Design review of a nanobody against a BamA POTRA domain

The target, a POTRA domain of outer membrane protein assembly factor BamA from Nitratidesulfovibrio vulgaris: YKLGKIGFDGELIDTDERLLKVVKLDDHKKDNQYFALDVMQTDDKLLSDYYADYGYAFAEINSRTQKSAEEHVIDVTYVIRKR

The starting binder, a 126-residue nanobody numbered sequentially rather than by an antibody scheme: EVQLLESGGGEVQPGGSLRLSCAASGFTFSRAYMSWYRQAPGKQREWVSTIESDGSTTYAESVKGRFTISRDNAKNTLYLQMSSLRAEDTAVYYCAAYIVIGEDEDEDIEEYRQYWGQGTLVTVKP

The predicted pose of the binder on its target:
Amino acid sequence: YKLGKIGFDGELIDTDERLLKVVKLDDHKKDNQYFALDVMQTDDKLLSDYYADYGYAFAEINSRTQKSAEEHVIDVTYVIRKR
Amino acid sequence: EVQLLESGGGEVQPGGSLRLSCAASGFTFSRAYMSWYRQAPGKQREWVSTIESDGSTTYAESVKGRFTISRDNAKNTLYLQMSSLRAEDTAVYYCAAYIVIGEDEDEDIEEYRQYWGQGTLVTVKP
Repeated sequence: YKLGKIGFDGELIDTDERLLKVVKLDDHKKDNQYFALDVMQTDDKLLSDYYADYGYAFAEINSRTQKSAEEHVIDVTYVIRKR
Repeated sequence: EVQLLESGGGEVQPGGSLRLSCAASGFTFSRAYMSWYRQAPGKQREWVSTIESDGSTTYAESVKGRFTISRDNAKNTLYLQMSSLRAEDTAVYYCAAYIVIGEDEDEDIEEYRQYWGQGTLVTVKP
């Protein structure tokens, strides 16, 4: 599946632009690469570390994928709770 | 509740071998993406290896040919066989599980969450 939109939802502590720089999956999209689950997995850790540095050590990151089989595209949303 | 308990760390001479284990509970192990990460003093946690639910494996370039990831779904256990160990392999090694926590088949939506163990220390003596 080719990468579609990459976004954030929930309790954001920064802008989407700044959070996109934290994740590696956006670099894959810019390089015209396909979705990689292991990269999305690493991004959850990167976001968790980012939130911990701002005092939210228990932040919960869930990654939501939505596939479009017709267009062969996968959209990714990082859903964040500060806890 | 999800639990990941690493073991098998210790001190080893350069060129030596260690086998790490991660006992997993609280989720369907056979469907999870399982990984090893490591964190050396003063460095960021780095990805080492992943084994997918279908048994496909991937490795960081720095460990290819020296480390082997495996899983035993009957025992809910993840392994990392480390050989030809070097001083730069010294780190705390973490087990990680990447688990589907929600699905909506009608909209082709899946939701994933990562869980971490507490880590096990590997020291390669100079």

All structures and binding effects here came from computation, not measurement. The site combined a helical face, including target Leu37, Met40, Gln41, Asp44 and Lys45, with a strand from target Glu60 to Lys67. The binder's CDR3 loop paired with that strand through the backbones of Asp108, Glu110 and Tyr112, while binder Tyr98, Gln114 and several CDR1 and framework residues met the helix. Each variant was made from and compared with the reference, the best design up to that point.

When Tyr98→Phe and Asp108→Glu were introduced into the starting design, predicted binding was weakened. Phe98 still lay against target Leu37, Met40 and Gln41 but, lacking a hydroxyl, lost the hydrogen bonds to Asp44 and Ser63. Glu108 kept the backbone bond to target Lys67 without the packing, and binder Glu107 lost its bond to target Gln66. Any of these losses could have contributed.

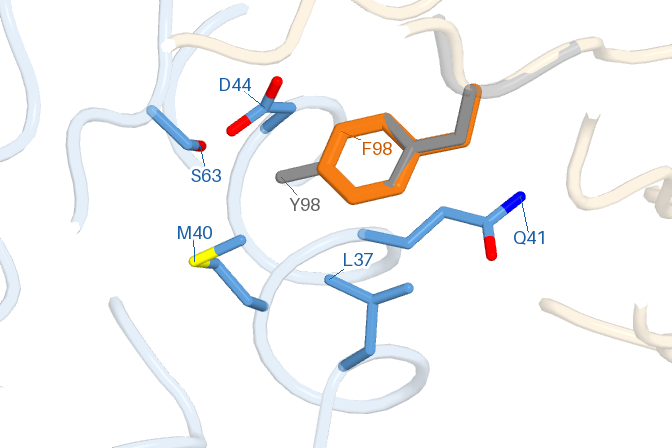
Tyr98→Phe beside target Leu37, Met40, Gln41, Asp44 and Ser63, with the old side chain gray, the new one orange and target residues blue. Only one of the repeated predictions is pictured each time, with dashes for its possible hydrogen bonds; only those that persist from model to model count as bonds in the text.

The variant with Ser35→Glu, Glu107→Asp and Glu111→Ala was predicted to bind far less strongly. The original residues had touched target Gln41, Gln66 and Asn62, respectively. No reliable pose emerged, so crowding of target Gln41 by the larger, charged Glu35 was only one possible cause.

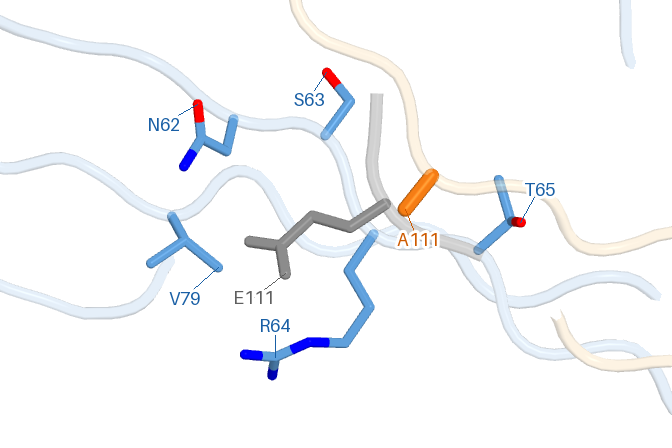
Glu111→Ala laid onto the reference pose, near target Asn62, Ser63 and Arg64.

The computed effect of Glu107→Gln, Asp108→His and Arg113→Ile was to reduce affinity. Binder Arg113 had formed a salt bridge with target Glu60, which isoleucine could not supply. That was a plausible cost, but the new geometry was uncertain and the loop had also lost acidic side chains near target Lys67.

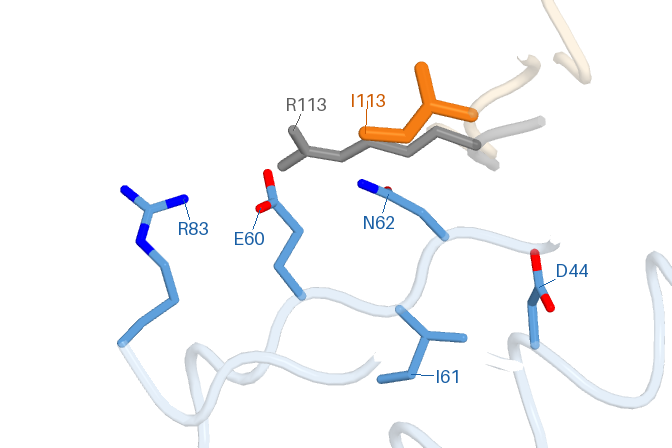
Arg113→Ile laid onto the reference pose, near target Glu60, Ile61 and Asn62.

The Tyr98→Arg variant was expected to lose affinity. It could not be placed with confidence, but a flexible, charged side chain was probably a poor substitute for a ring resting on target Leu37 and Met40, even with the acidic Asp44 nearby.

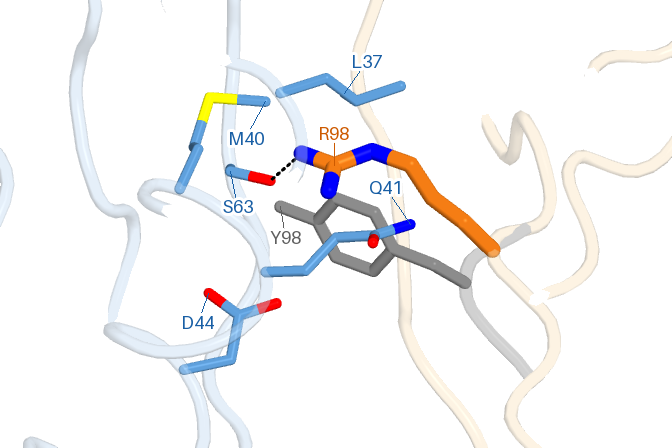
Tyr98→Arg beside target Leu37, Met40 and Asp44.

Tyr112→Ile, Arg113→Trp and Gln114→His made a losing combination for predicted binding, by a wide margin. They removed the ring that had covered target Leu37, Met40 and Thr65, the charge paired with Glu60 and the amide beside Gln41. Without a dependable model of the complex, the blame could not be divided.

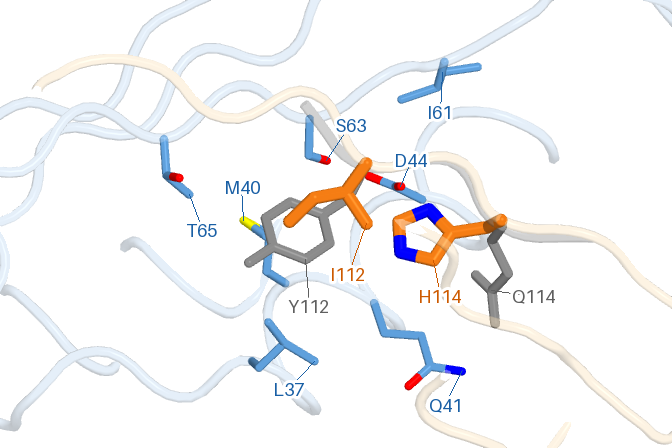
Tyr112→Ile and Gln114→His laid onto the reference pose, near target Leu37, Met40, Gln41 and Asp44.

The net prediction for Ile101→Tyr, Glu111→Met and Tyr112→Leu was much poorer binding. Binder Ile101 had grazed target Asn62, and binder Glu111 had rested against it. The pose was unresolved, though another large loss with an aliphatic residue at binder position 112 suggested a preference for a flat ring there.

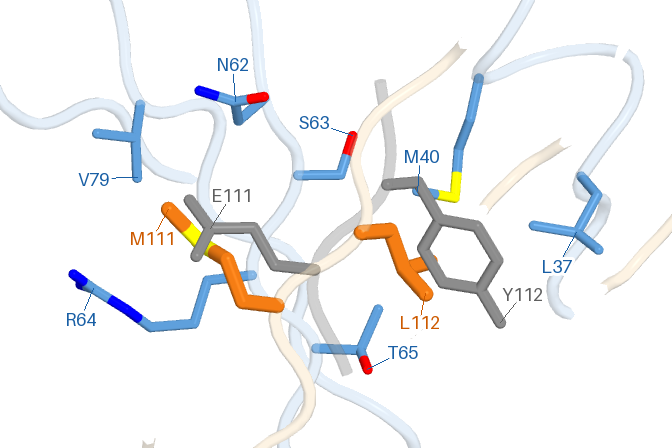
Tyr112→Leu and Glu111→Met beside target Leu37, Met40, Asn62 and Arg64.

When Glu105→Asp, Asp108→Gly and Gln114→Arg were introduced, modelled binding was weakened. Binder Glu105 had made no lasting contact, whereas Asp108 and Gln114 had leaned on target Lys67 and Gln41. Arginine may have been unwelcome near target Lys45, but there was no trustworthy structure to confirm it.

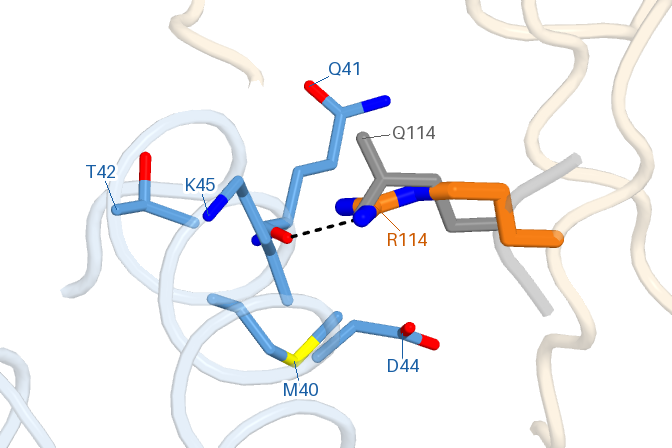
Gln114→Arg beside target Gln41, Asp44 and Lys45.

The Gln114→Leu variant was predicted to bind more strongly and became the reference. Leucine kept the packing against target Gln41 and extended it to Asp44. Polar residues also have carbon atoms to pack against, and a compact nonpolar side chain apparently fitted this part of the helix better.

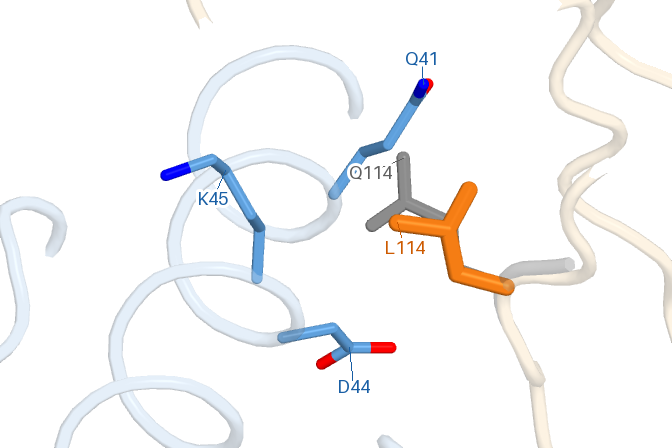
Gln114→Leu beside target Gln41, Asp44 and Lys45.

The computed effect of Glu103→Ile, Asp108→Glu and Leu114→Arg was a sharp drop in affinity. Binder Glu103 had held no stable contact, and the variant had no well-defined pose. Giving up leucine's fit against target Gln41 and Asp44 was a likely cost, although Glu108, like Arg114, had already appeared in a weaker variant.

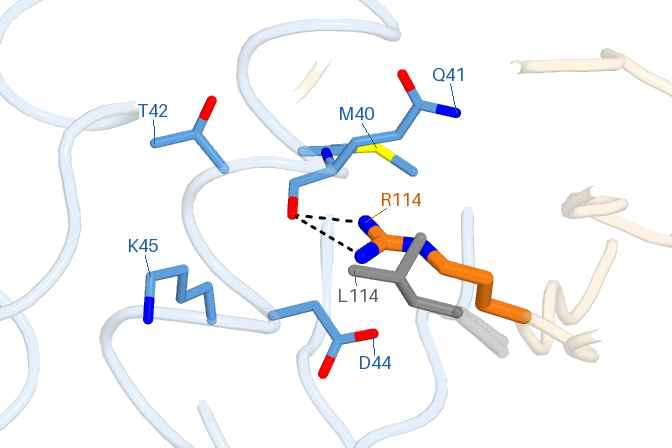
Leu114→Arg beside target Gln41, Asp44 and Lys45.

The variant with Glu52→Lys, Asp108→Gly and Tyr112→His was expected to gain affinity, and all three replacements were carried forward. In CDR2, Glu52 had lacked a steady partner, whereas Lys52 packed against target Asp38 and formed a salt bridge with it. Gly108 and His112 preserved the backbone bonds to target Lys67 and Ser63, and the histidine ring still met target Leu37 and Met40. Binder Tyr33 and Ile101 gained contact with target Asp38 and Asn62, respectively, while binder Tyr98 let go of target Asp44 and position 108 lost its packing. The new charge pair was an attractive explanation, but it was not tested alone.

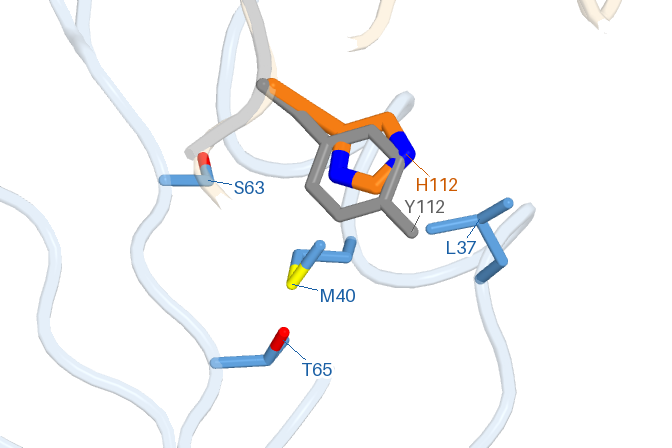
Tyr112→His beside target Leu37, Met40, Ser63 and Thr65.

Lys52→Ser with Arg113→Tyr lost heavily to the reference in predicted binding. Neither new side chain could sustain the salt bridges to target Asp38 and Glu60. No convincing pose was found, but the result was consistent with a need for positive charge opposite at least one of those acids.

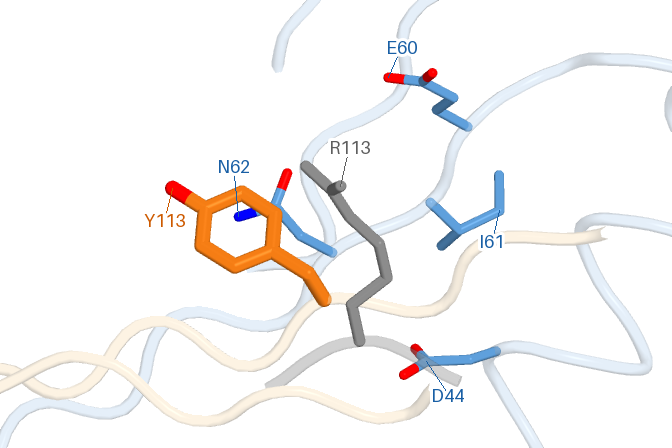
Arg113→Tyr beside target Glu60, Ile61 and Asn62.

For Tyr98→His, Gly108→Ser and Ile109→Val, the prediction came down to much poorer binding. Binder Tyr98 had sat against the helix and Ile109 against target Arg64 and Gln66. Smaller side chains may have covered both patches less well, though the variant's placement remained uncertain.

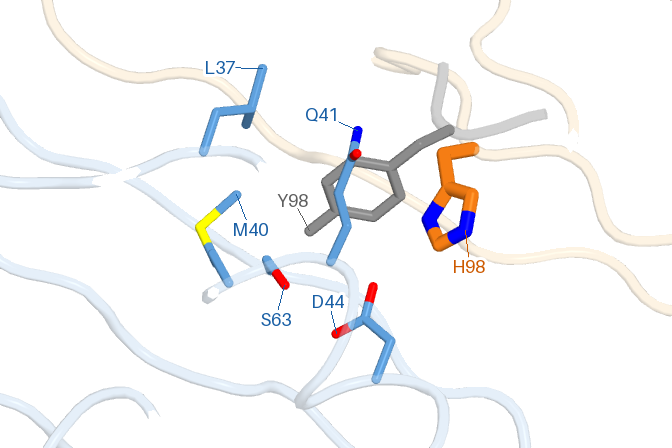
Tyr98→His beside target Leu37, Met40, Gln41 and Ser63.

When Tyr98→Phe and Glu111→Arg were introduced, predicted binding was essentially unchanged, and the reference stood. Phe98 kept the helix packing but lost the hydrogen bond to target Ser63. Binder Glu111 had by now formed a salt bridge with target Arg64, and Arg111 still packed there despite the like charge. The contacts did not explain this tolerance, although the Tyr98 hydroxyl may have mattered less once its bond to target Asp44 had gone.

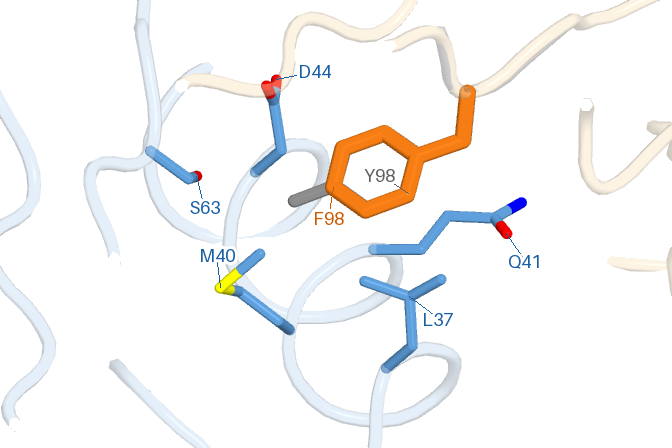
Tyr98→Phe beside target Leu37, Met40, Gln41 and Ser63.

The variant with Tyr98→Gln and Leu114→Thr was modelled as binding far less strongly. Gln98 reached target Leu37 and Gln41 but no longer Met40 or Ser63. Thr114 hydrogen-bonded to target Asp44 but left Gln41, and framework contacts shifted from target Lys45 toward Asp38. The new polar bonds seemingly could not repay the lost packing.

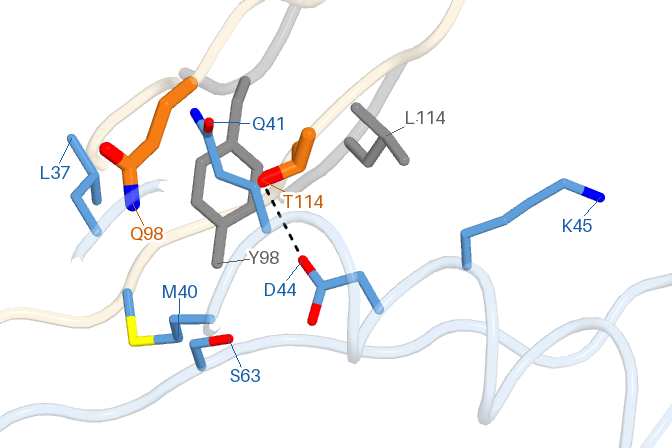
Tyr98→Gln and Leu114→Thr beside target Leu37, Met40, Gln41 and Asp44.

The computed effect of Tyr98→Arg alone in this reference was a large loss of affinity. Again no reliable pose emerged. Since phenylalanine had been tolerated alongside Arg111, losing the ring against target Leu37, Met40 and Gln41 probably mattered more than losing the bond to Ser63.

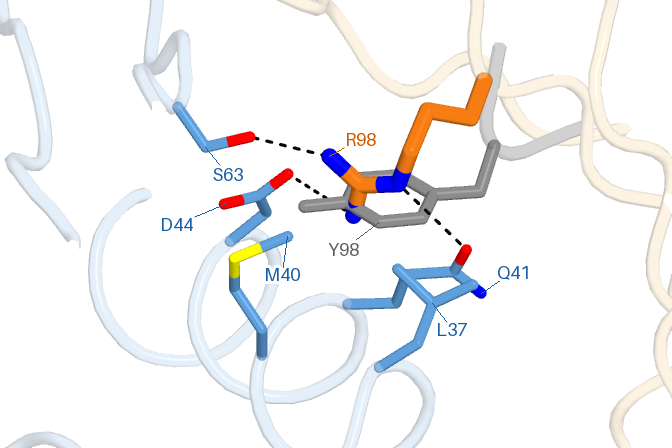
Tyr98→Arg beside target Leu37, Met40, Gln41 and Ser63.

The variant with Ser53→Thr and Val100→Leu was expected to gain affinity, and it became the reference. Neither position touched the target consistently before or after, while binder Arg45 and His112 stopped packing against target Lys45 and Met40, respectively. The contacts did not account for the gain; an effect on loop shape was possible.

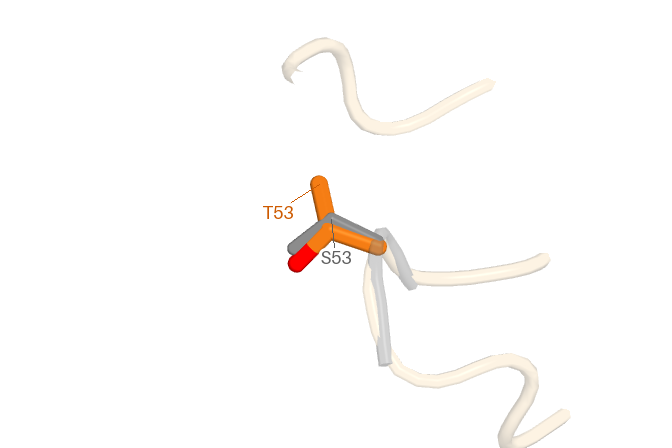
Ser53→Thr, with no target residue close enough to be drawn.

Thr50→Ile, Ile101→Leu and Glu110→Arg fell far behind the reference in predicted binding. Thr50 had only brushed target Gln41, whereas Ile50 pressed on target Leu37. Leu101 stayed at the fringe of target Asn62, and Arg110 kept the backbone pairing with target Thr65 but lost a further hydrogen bond there. Framework contacts again moved toward target Asp38, which binder Tyr33 no longer touched, and the charge of binder Arg45 came near that of target Lys45. This suggested a less favorable seating on the helix.

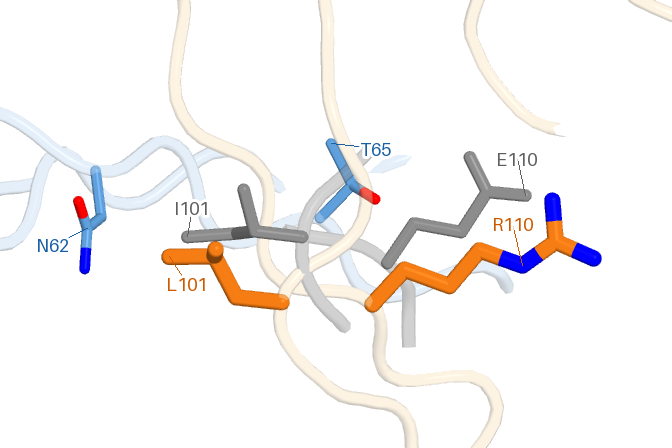
Glu110→Arg and Ile101→Leu beside target Asn62 and Thr65.

The best design overall carried Glu52→Lys, Ser53→Thr, Val100→Leu, Asp108→Gly, Tyr112→His and Gln114→Leu. Its interface was modelled with confidence, and it was predicted to bind far better than the starting design.

Its sequence: EVQLLESGGGEVQPGGSLRLSCAASGFTFSRAYMSWYRQAPGKQREWVSTIKTDGSTTYAESVKGRFTISRDNAKNTLYLQMSSLRAEDTAVYYCAAYILIGEDEDEGIEEHRLYWGQGTLVTVKP

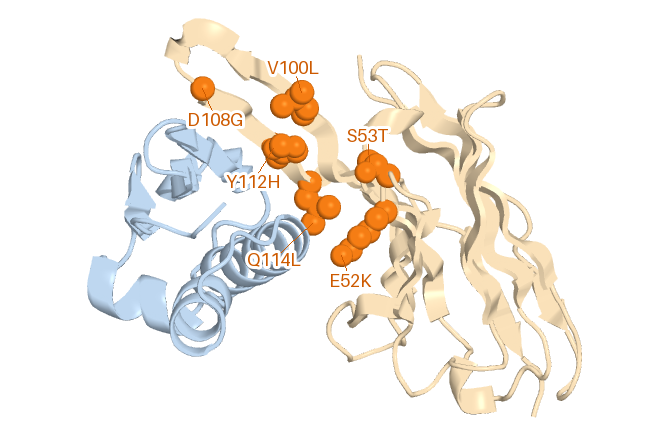
The final complex, with the target pale blue, the binder pale orange and side chains that differ from the start as orange spheres.

Against the target helix, the predictions favored a large aromatic ring at binder position 98, preferably tyrosine, over target Leu37, Met40 and Gln41, and leucine at binder position 114 against target Gln41 and Asp44. These preferences rested on single replacements, while the rest were inferred from combinations. Along the strand, the favored design kept backbone pairing through binder positions 108, 110 and 112, with glycine sufficient at 108, isoleucine at 109 and a ring at 112, where histidine and tyrosine both served. Binder Lys52 and Arg113 supplied positive charge opposite target Asp38 and Glu60, and binder Thr53 and Leu100 were favored together without steady contacts.

The predictions argued most directly against arginine at binder position 98. With less certainty, they also argued against histidine or glutamine there, arginine or small polar residues at 114, aliphatic residues at 112, and giving up the positive charge at 113.